Interviewer: The target is Oxidoreductase FAD/NAD, from Clostridium.

Its sequence is: MSYKIFGKKKLMDEVYLIDIEAPDIVKTAKIGLFIIVKNNNEDNDISLEIIDYNKERKIITVVLQRIKDNIKKLELLKEGDFIFDIMGPFRVPYVKY

The starting minibinder is: SMTEEQILTQLSNLFIAIIYQLEKKGGSMTKEEKKAYKEAIKLHKKTAKKLENNDYNEEKLKKLLKEVKKFYKKYPDVEQMNALRKFIEDVEKQ

Folding the sequences together gives this model.
Amino acid sequence: MSYKIFGKKKLMDEVYLIDIEAPDIVKTAKIGLFIIVKNNNEDNDISLEIIDYNKERKIITVVLQRIKDNIKKLELLKEGDFIFDIMGPFRVPYVKY
Amino acid sequence: SMTEEQILTQLSNLFIAIIYQLEKKGGSMTKEEKKAYKEAIKLHKKTAKKLENNDYNEEKLKKLLKEVKKFYKKYPDVEQMNALRKFIEDVEKQ
Repeated sequence: MSYKIFGKKKLMDEVYLIDIEAPDIVKTAKIGLFIIVKNNNEDNDISLEIIDYNKERKIITVVLQRIKDNIKKLELLKEGDFIFDIMGPFRVPYVKY
Repeated sequence: SMTEEQILTQLSNLFIAIIYQLEKKGGSMTKEEKKAYKEAIKLHKKTAKKLENNDYNEEKLKKLLKEVKKFYKKYPDVEQMNALRKFIEDVEKQ
């Protein structure tokens, strides 16, 4: 399954919003839930918060923050790019430890 | 039960959501919504700074949580605060 980047914008320094076409996830999306993004093969999973969604357009909007230093490849994504795989939504951020 | 780092991370995300949702209103924001918007930016910056510095001190976190509680109570009619209020209530119950 592929998840297309519909849009990306800077909200403020170190904070980006990404619109993702995600028909499966949007069905149960709620503001404050999380997704897990597979960033390239074998990379660390990245947890992103859902801050908005649109069920008609089948789009979720997620927050990408540089504070965690976990998002270098996700920063390069642009409109029209695809995300390899997404899991969610979850009530808590996934933390591997 | 959430760690201090997890609580700070969720607070940062919740403030960003509030900032985003209020920005979408733009010129439609009330005076109270504009005040809440500015205060949310300040609280986000404070929270993000703690995360950047790995500042997970329990006493400082308790102080921040009291500030956050005062924040959403100051703006009872700003619906964009609902997720923040629920999160703080859940944290206080753990």

Designer: All structures and binding effects discussed here are computed rather than measured.

Interviewer: Binder E23, on helix 1, only grazes target L11. How does predicted affinity change with E23R?

Designer: Predicted affinity holds steady. The arginine rests against target L11 and hydrogen bonds to its backbone. Binder Y20 also reaches that leucine and binder H44 bonds to target Q65, while binder A17 loses target I51. The added contacts bring no clear benefit, so the parent sequence stays.

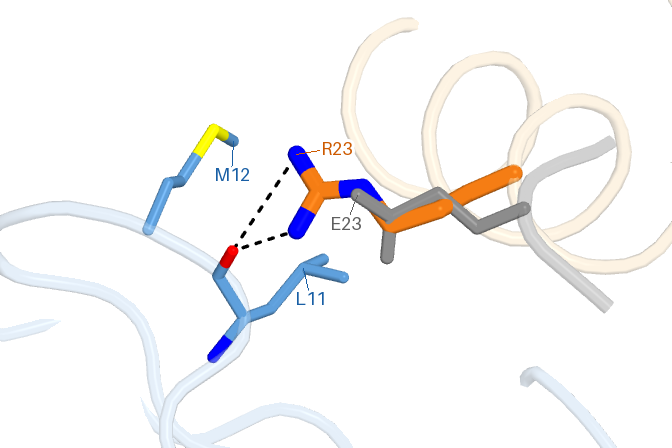
E23R beside target L11 and M12, with the old side chain gray, the new one orange and target residues blue. These views use one predicted model apiece and draw its polar contacts as dashes; the text counts only contacts that most of the models share.

Interviewer: Binder I16, on helix 1, nestles against target V15, V63 and Q65. What would you anticipate from I16H?

Designer: A steep decline in predicted binding, so I16 stays. The variant has no reliable placement on the target, leaving no contacts to read. A flat, polar ring is probably a poor match for a site lined by valines.

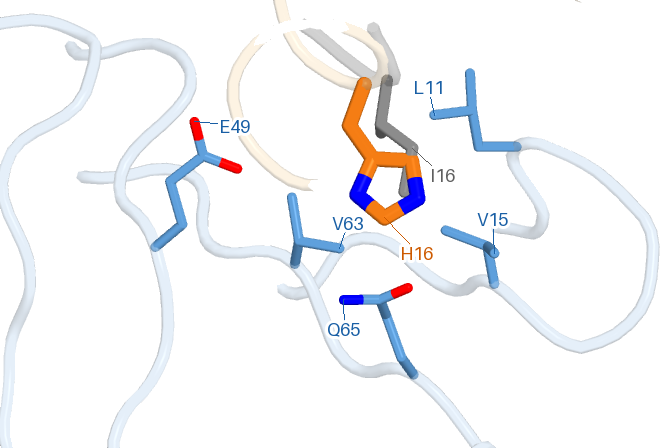
I16H among target L11, V15, E49, V63 and Q65.

Interviewer: Binder Y20, a turn further along, lies against target L17, I51 and D52 and hydrogen bonds to that aspartate. Would Y20M hurt the binder's grip?

Designer: Yes, it is predicted to weaken binding, and the bound arrangement becomes uncertain. Methionine is hydrophobic but has neither tyrosine's broad ring nor its hydroxyl, which may be what suits this partly oily, partly charged patch. Y20 is retained.

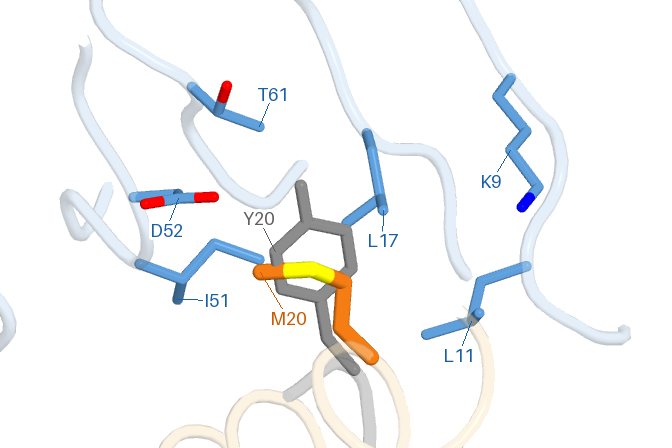
Y20M with target K9, L11, L17, I51, D52 and T61.

Interviewer: Return to binder I16 and its contacts with target V15, V63 and Q65. Describe the effect of I16W.

Designer: Predicted affinity falls sharply, and no trustworthy complex emerges. Tryptophan is largely hydrophobic, so oiliness alone seems insufficient here; its double ring is probably too large for the space. The parent sequence is unchanged.

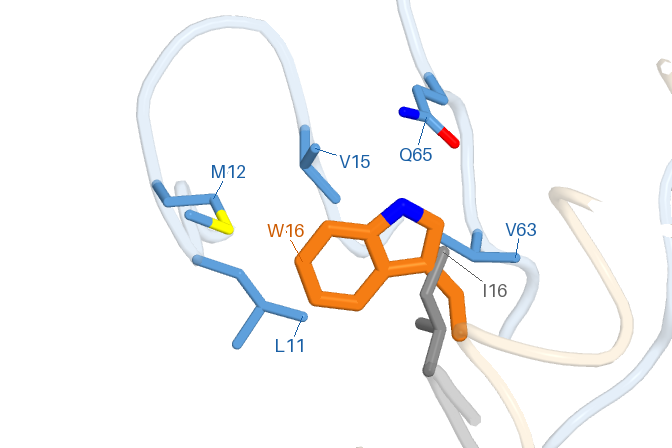
I16W near target L11, M12, V15, V63 and Q65.

Interviewer: And what would you expect from I16M, against those same target residues?

Designer: Another large predicted decline, again without a dependable pose. Methionine is close to isoleucine in volume, but longer, unbranched and more flexible. I infer that the site depends on isoleucine's compact, branched shape, and the parent sequence keeps it.

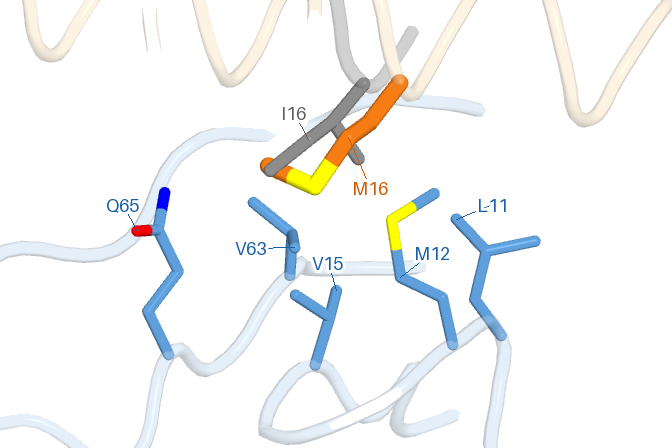
I16M near target L11, M12, V15, V63 and Q65.

Interviewer: On helix 2, binder L51 leans on target I67. Would L51K loosen the binder's hold?

Designer: No, binding is predicted to hold steady. The lysine only brushes target I67, and the binder shifts. Binder I19 gains target L11, while binder E5, Q10 and Q21 lose their links to target K68, F34 and I51, respectively. Those contacts appear dispensable or compensated, but the substitution is not carried forward.

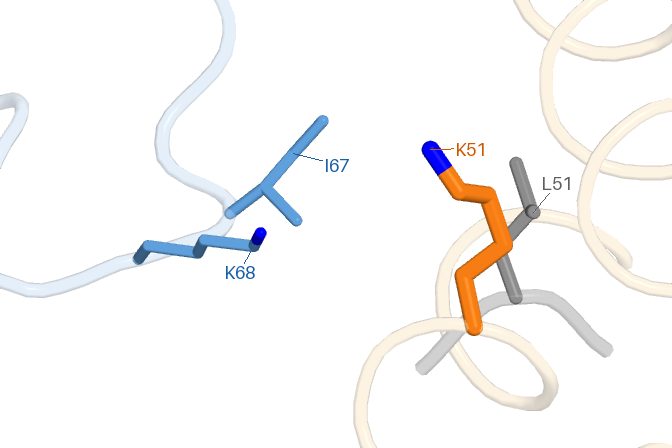
L51K beside target I67 and K68.

Interviewer: Binder I19, on helix 1, touches target M12. What does I19V do to predicted affinity?

Designer: Predicted affinity rises, and this variant becomes the parent sequence. Valine contacts both target L11 and M12, and binder I41 also meets that methionine, although binder Q10 and Q21 lose their contacts with target F34 and I51. Trimming one carbon may let both helices settle closer to this hydrophobic patch.

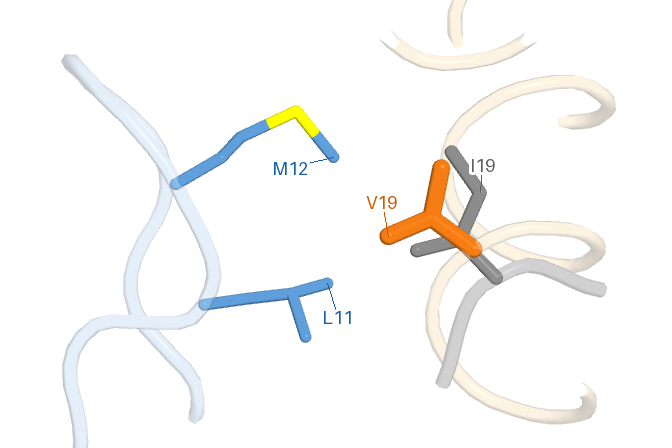
I19V beside target L11 and M12.

Interviewer: Binder H44, on helix 2, sits against target M12 and hydrogen bonds to target Q65. What outcome would you anticipate for H44M?

Designer: A decline in predicted binding, so H44 stays. Methionine keeps the contact with target M12 but drops the hydrogen bond, and the binder moves. Binder M2 meets target P93, and binder Q10 meets target G32 and F34. However, binder V19 leaves target L11 and M12, and binder Y20 loses its bond to target D52. A rigid ring at position 44 may help keep the binder seated.

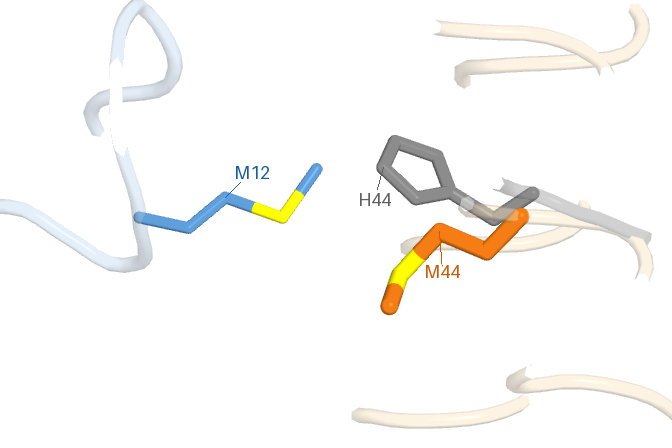
H44M beside target M12, with the old binder laid onto the new pose.

Interviewer: Binder A17, on helix 1, contacts target I51. Would A17R hurt binding?

Designer: No, it is predicted to improve it, and R17 joins the parent sequence. Arginine keeps target I51, reaches target I31 and forms a salt bridge with target E49. The likely advantage is that its long hydrocarbon stem covers the isoleucines while its positive tip pairs with the acid.

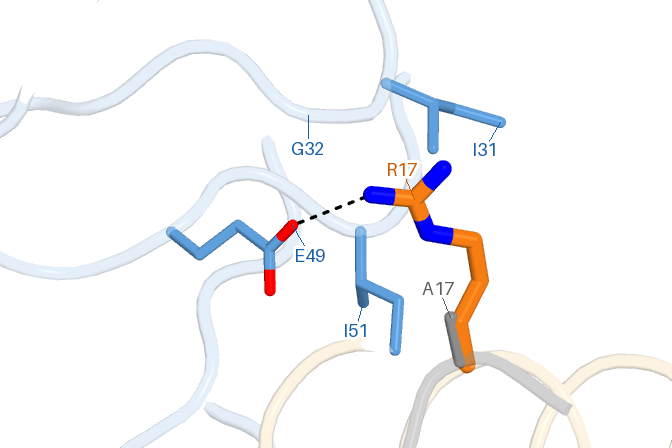
A17R with target I31, G32, E49 and I51.

Interviewer: Binder E23 now has a salt bridge with target K9. Describe the change in predicted affinity from E23Y.

Designer: It stays about level. Tyrosine hydrogen bonds to target K9 and lies against target L11, apparently an even trade for the charge pair. The parent sequence keeps E23.

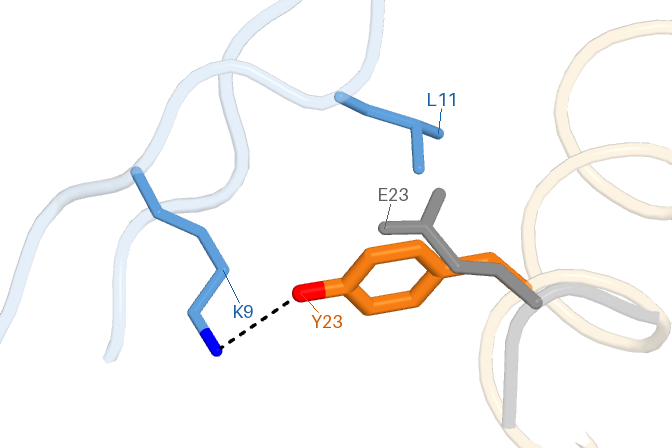
E23Y beside target K9 and L11.

Interviewer: Binder H44 still touches target M12 and bonds to target Q65. What would you expect from H44F?

Designer: Essentially no change in predicted binding, so H44 remains. Phenylalanine contacts target M12 and V15 without the hydrogen bond, and binder L51 loses target I67. Since methionine also lacks that bond and fares worse, a ring seems the more useful feature, though the extra hydrophobic contact may be compensating.

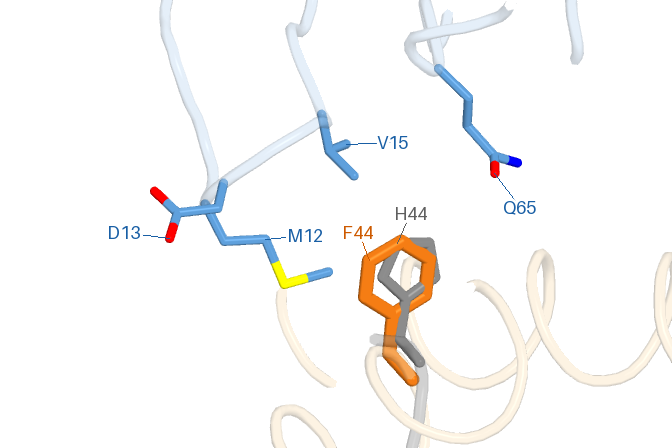
H44F among target M12, D13, V15 and Q65.

Interviewer: Binder E52, on helix 2, hardly reaches target I67. Would E52I weaken the grip?

Designer: No, modelled binding is about the same. The new isoleucine does settle against target I67, but hydrophobic contact at this end of the helix seems to add little. The substitution is left out.

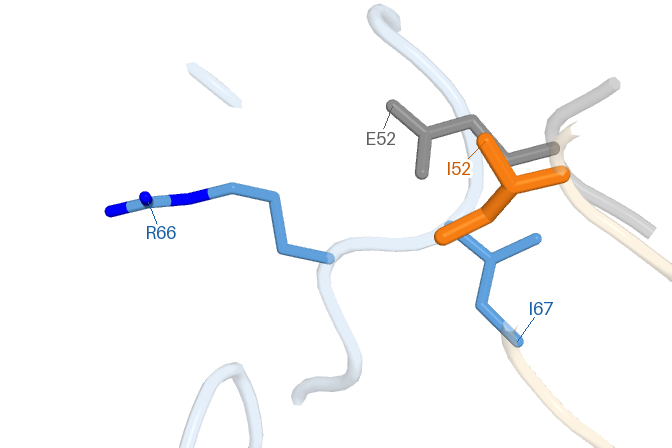
E52I beside target R66 and I67.

Interviewer: Binder N13, on helix 1, rests against target E49. How does predicted affinity respond to N13L?

Designer: Predicted affinity rises, and L13 enters the parent sequence. Leucine keeps target E49 and adds target F34, whose aromatic ring probably prefers a hydrocarbon neighbour to a polar amide. Further away, the backbone of binder L51 hydrogen bonds to target K68, and binder E52 bonds to that lysine's backbone, which may also contribute.

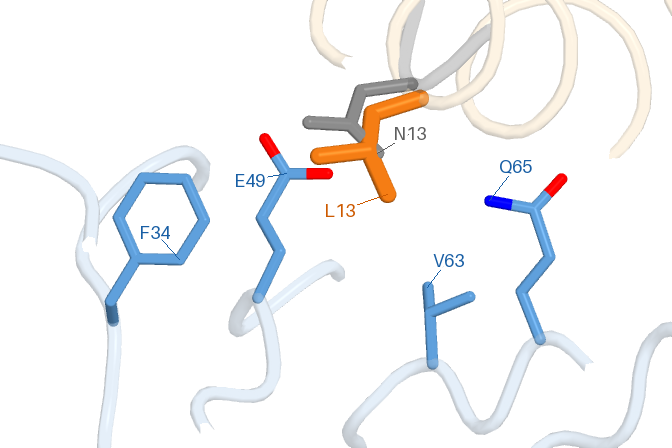
N13L with target F34, E49, V63 and Q65.

Interviewer: Binder K24, on helix 1, forms a salt bridge with target D52. What do you anticipate from K24H?

Designer: Essentially no predicted change. Histidine gives up that bridge and only skims target K9, while binder E23 loses its own bridge to that lysine. These charge pairs may be worth little because water competes for them. The parent sequence keeps K24.

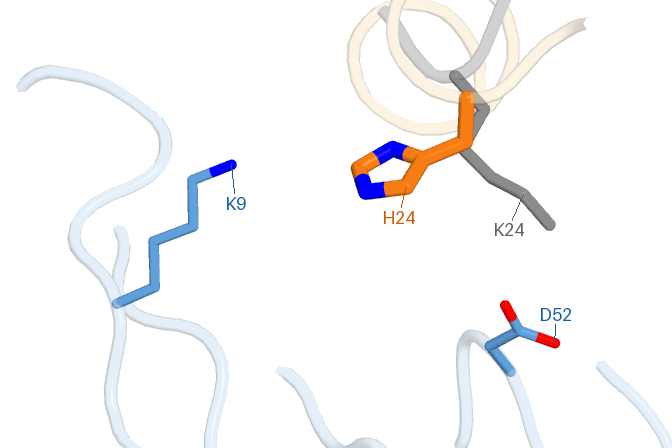
K24H near target K9 and D52.

Interviewer: Binder V19 fits against target L11 and M12. Would V19W hurt the binder's hold?

Designer: Yes, it is predicted to weaken binding greatly, so V19 stays. Tryptophan touches the same residues, and binder L13 gains target V63. But binder I16 loses target M12 and Q65, and binder E23 loses target K9. The bulky ring probably props helix 1 away from its seat, consistent with valine outperforming isoleucine here.

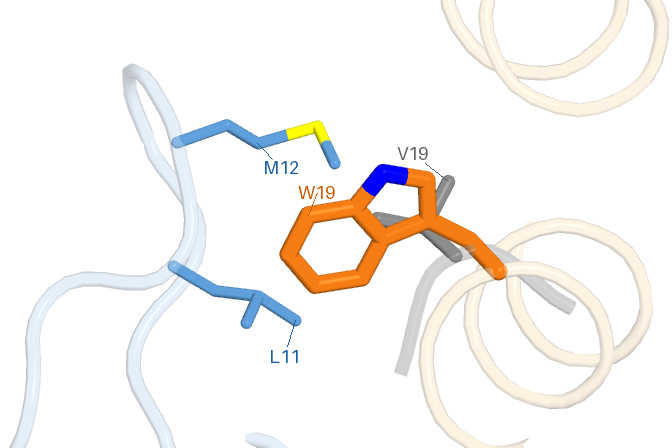
V19W beside target L11 and M12.

Interviewer: Binder L51 contacts target I67, and its backbone bonds to target K68. Describe the effect of L51F.

Designer: Predicted affinity falls, and L51 is retained. Phenylalanine touches both target I67 and K68, but the hydrogen bonds linking binder positions 51 and 52 to that lysine disappear. A rigid ring may be harder to accommodate here than leucine or flexible lysine, although L51K comes from an earlier parent sequence.

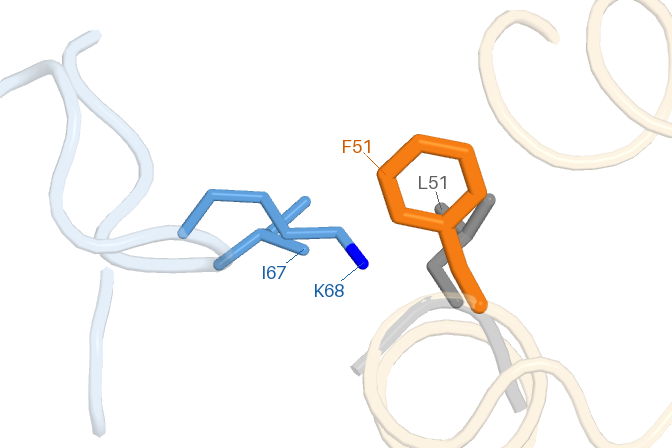
L51F beside target I67 and K68.

Interviewer: Which design comes out best overall?

Designer: N13L+A17R+I19V, which has a confidently modelled interface and is predicted to bind far better than the start.

Its sequence is: SMTEEQILTQLSLLFIRIVYQLEKKGGSMTKEEKKAYKEAIKLHKKTAKKLENNDYNEEKLKKLLKEVKKFYKKYPDVEQMNALRKFIEDVEKQ

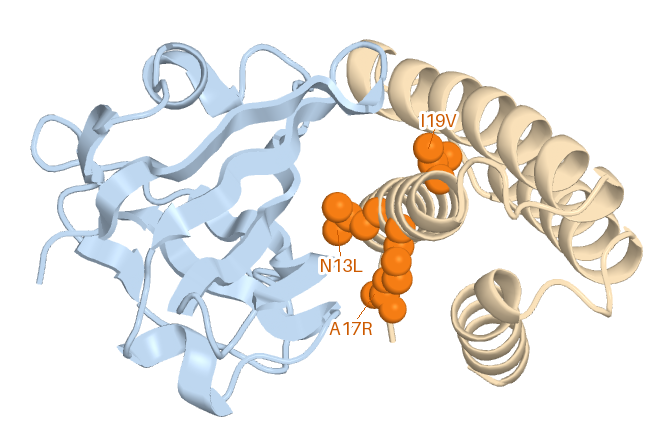
The whole final complex, with the target pale blue, the binder pale orange and the side chains of N13L+A17R+I19V as orange spheres.

Interviewer: What does this target want from a binder?

Designer: The predictions favor a closely fitted helix 1 lying across the target's strands. At its centre are binder I16, compact and branched against target M12, V15, V63 and Q65, and binder Y20, whose ring covers target L17 and I51 while it hydrogen bonds to target D52. Around them, the preference is for hydrophobic leucine at binder position 13 beside target F34, long, positive arginine at 17 spanning target I31, I51 and E49, and small valine at 19 against target L11 and M12.

On helix 2, the predictions favor a ring, histidine or phenylalanine, at binder position 44 next to target M12, and leucine serves well at 51. Binder positions 23, 24 and 52 tolerate the substitutions examined without gaining from them. The things to avoid are reshaping binder I16, trading the rings at 20 or 44 for methionine, and putting bulky aromatics at 19 or 51.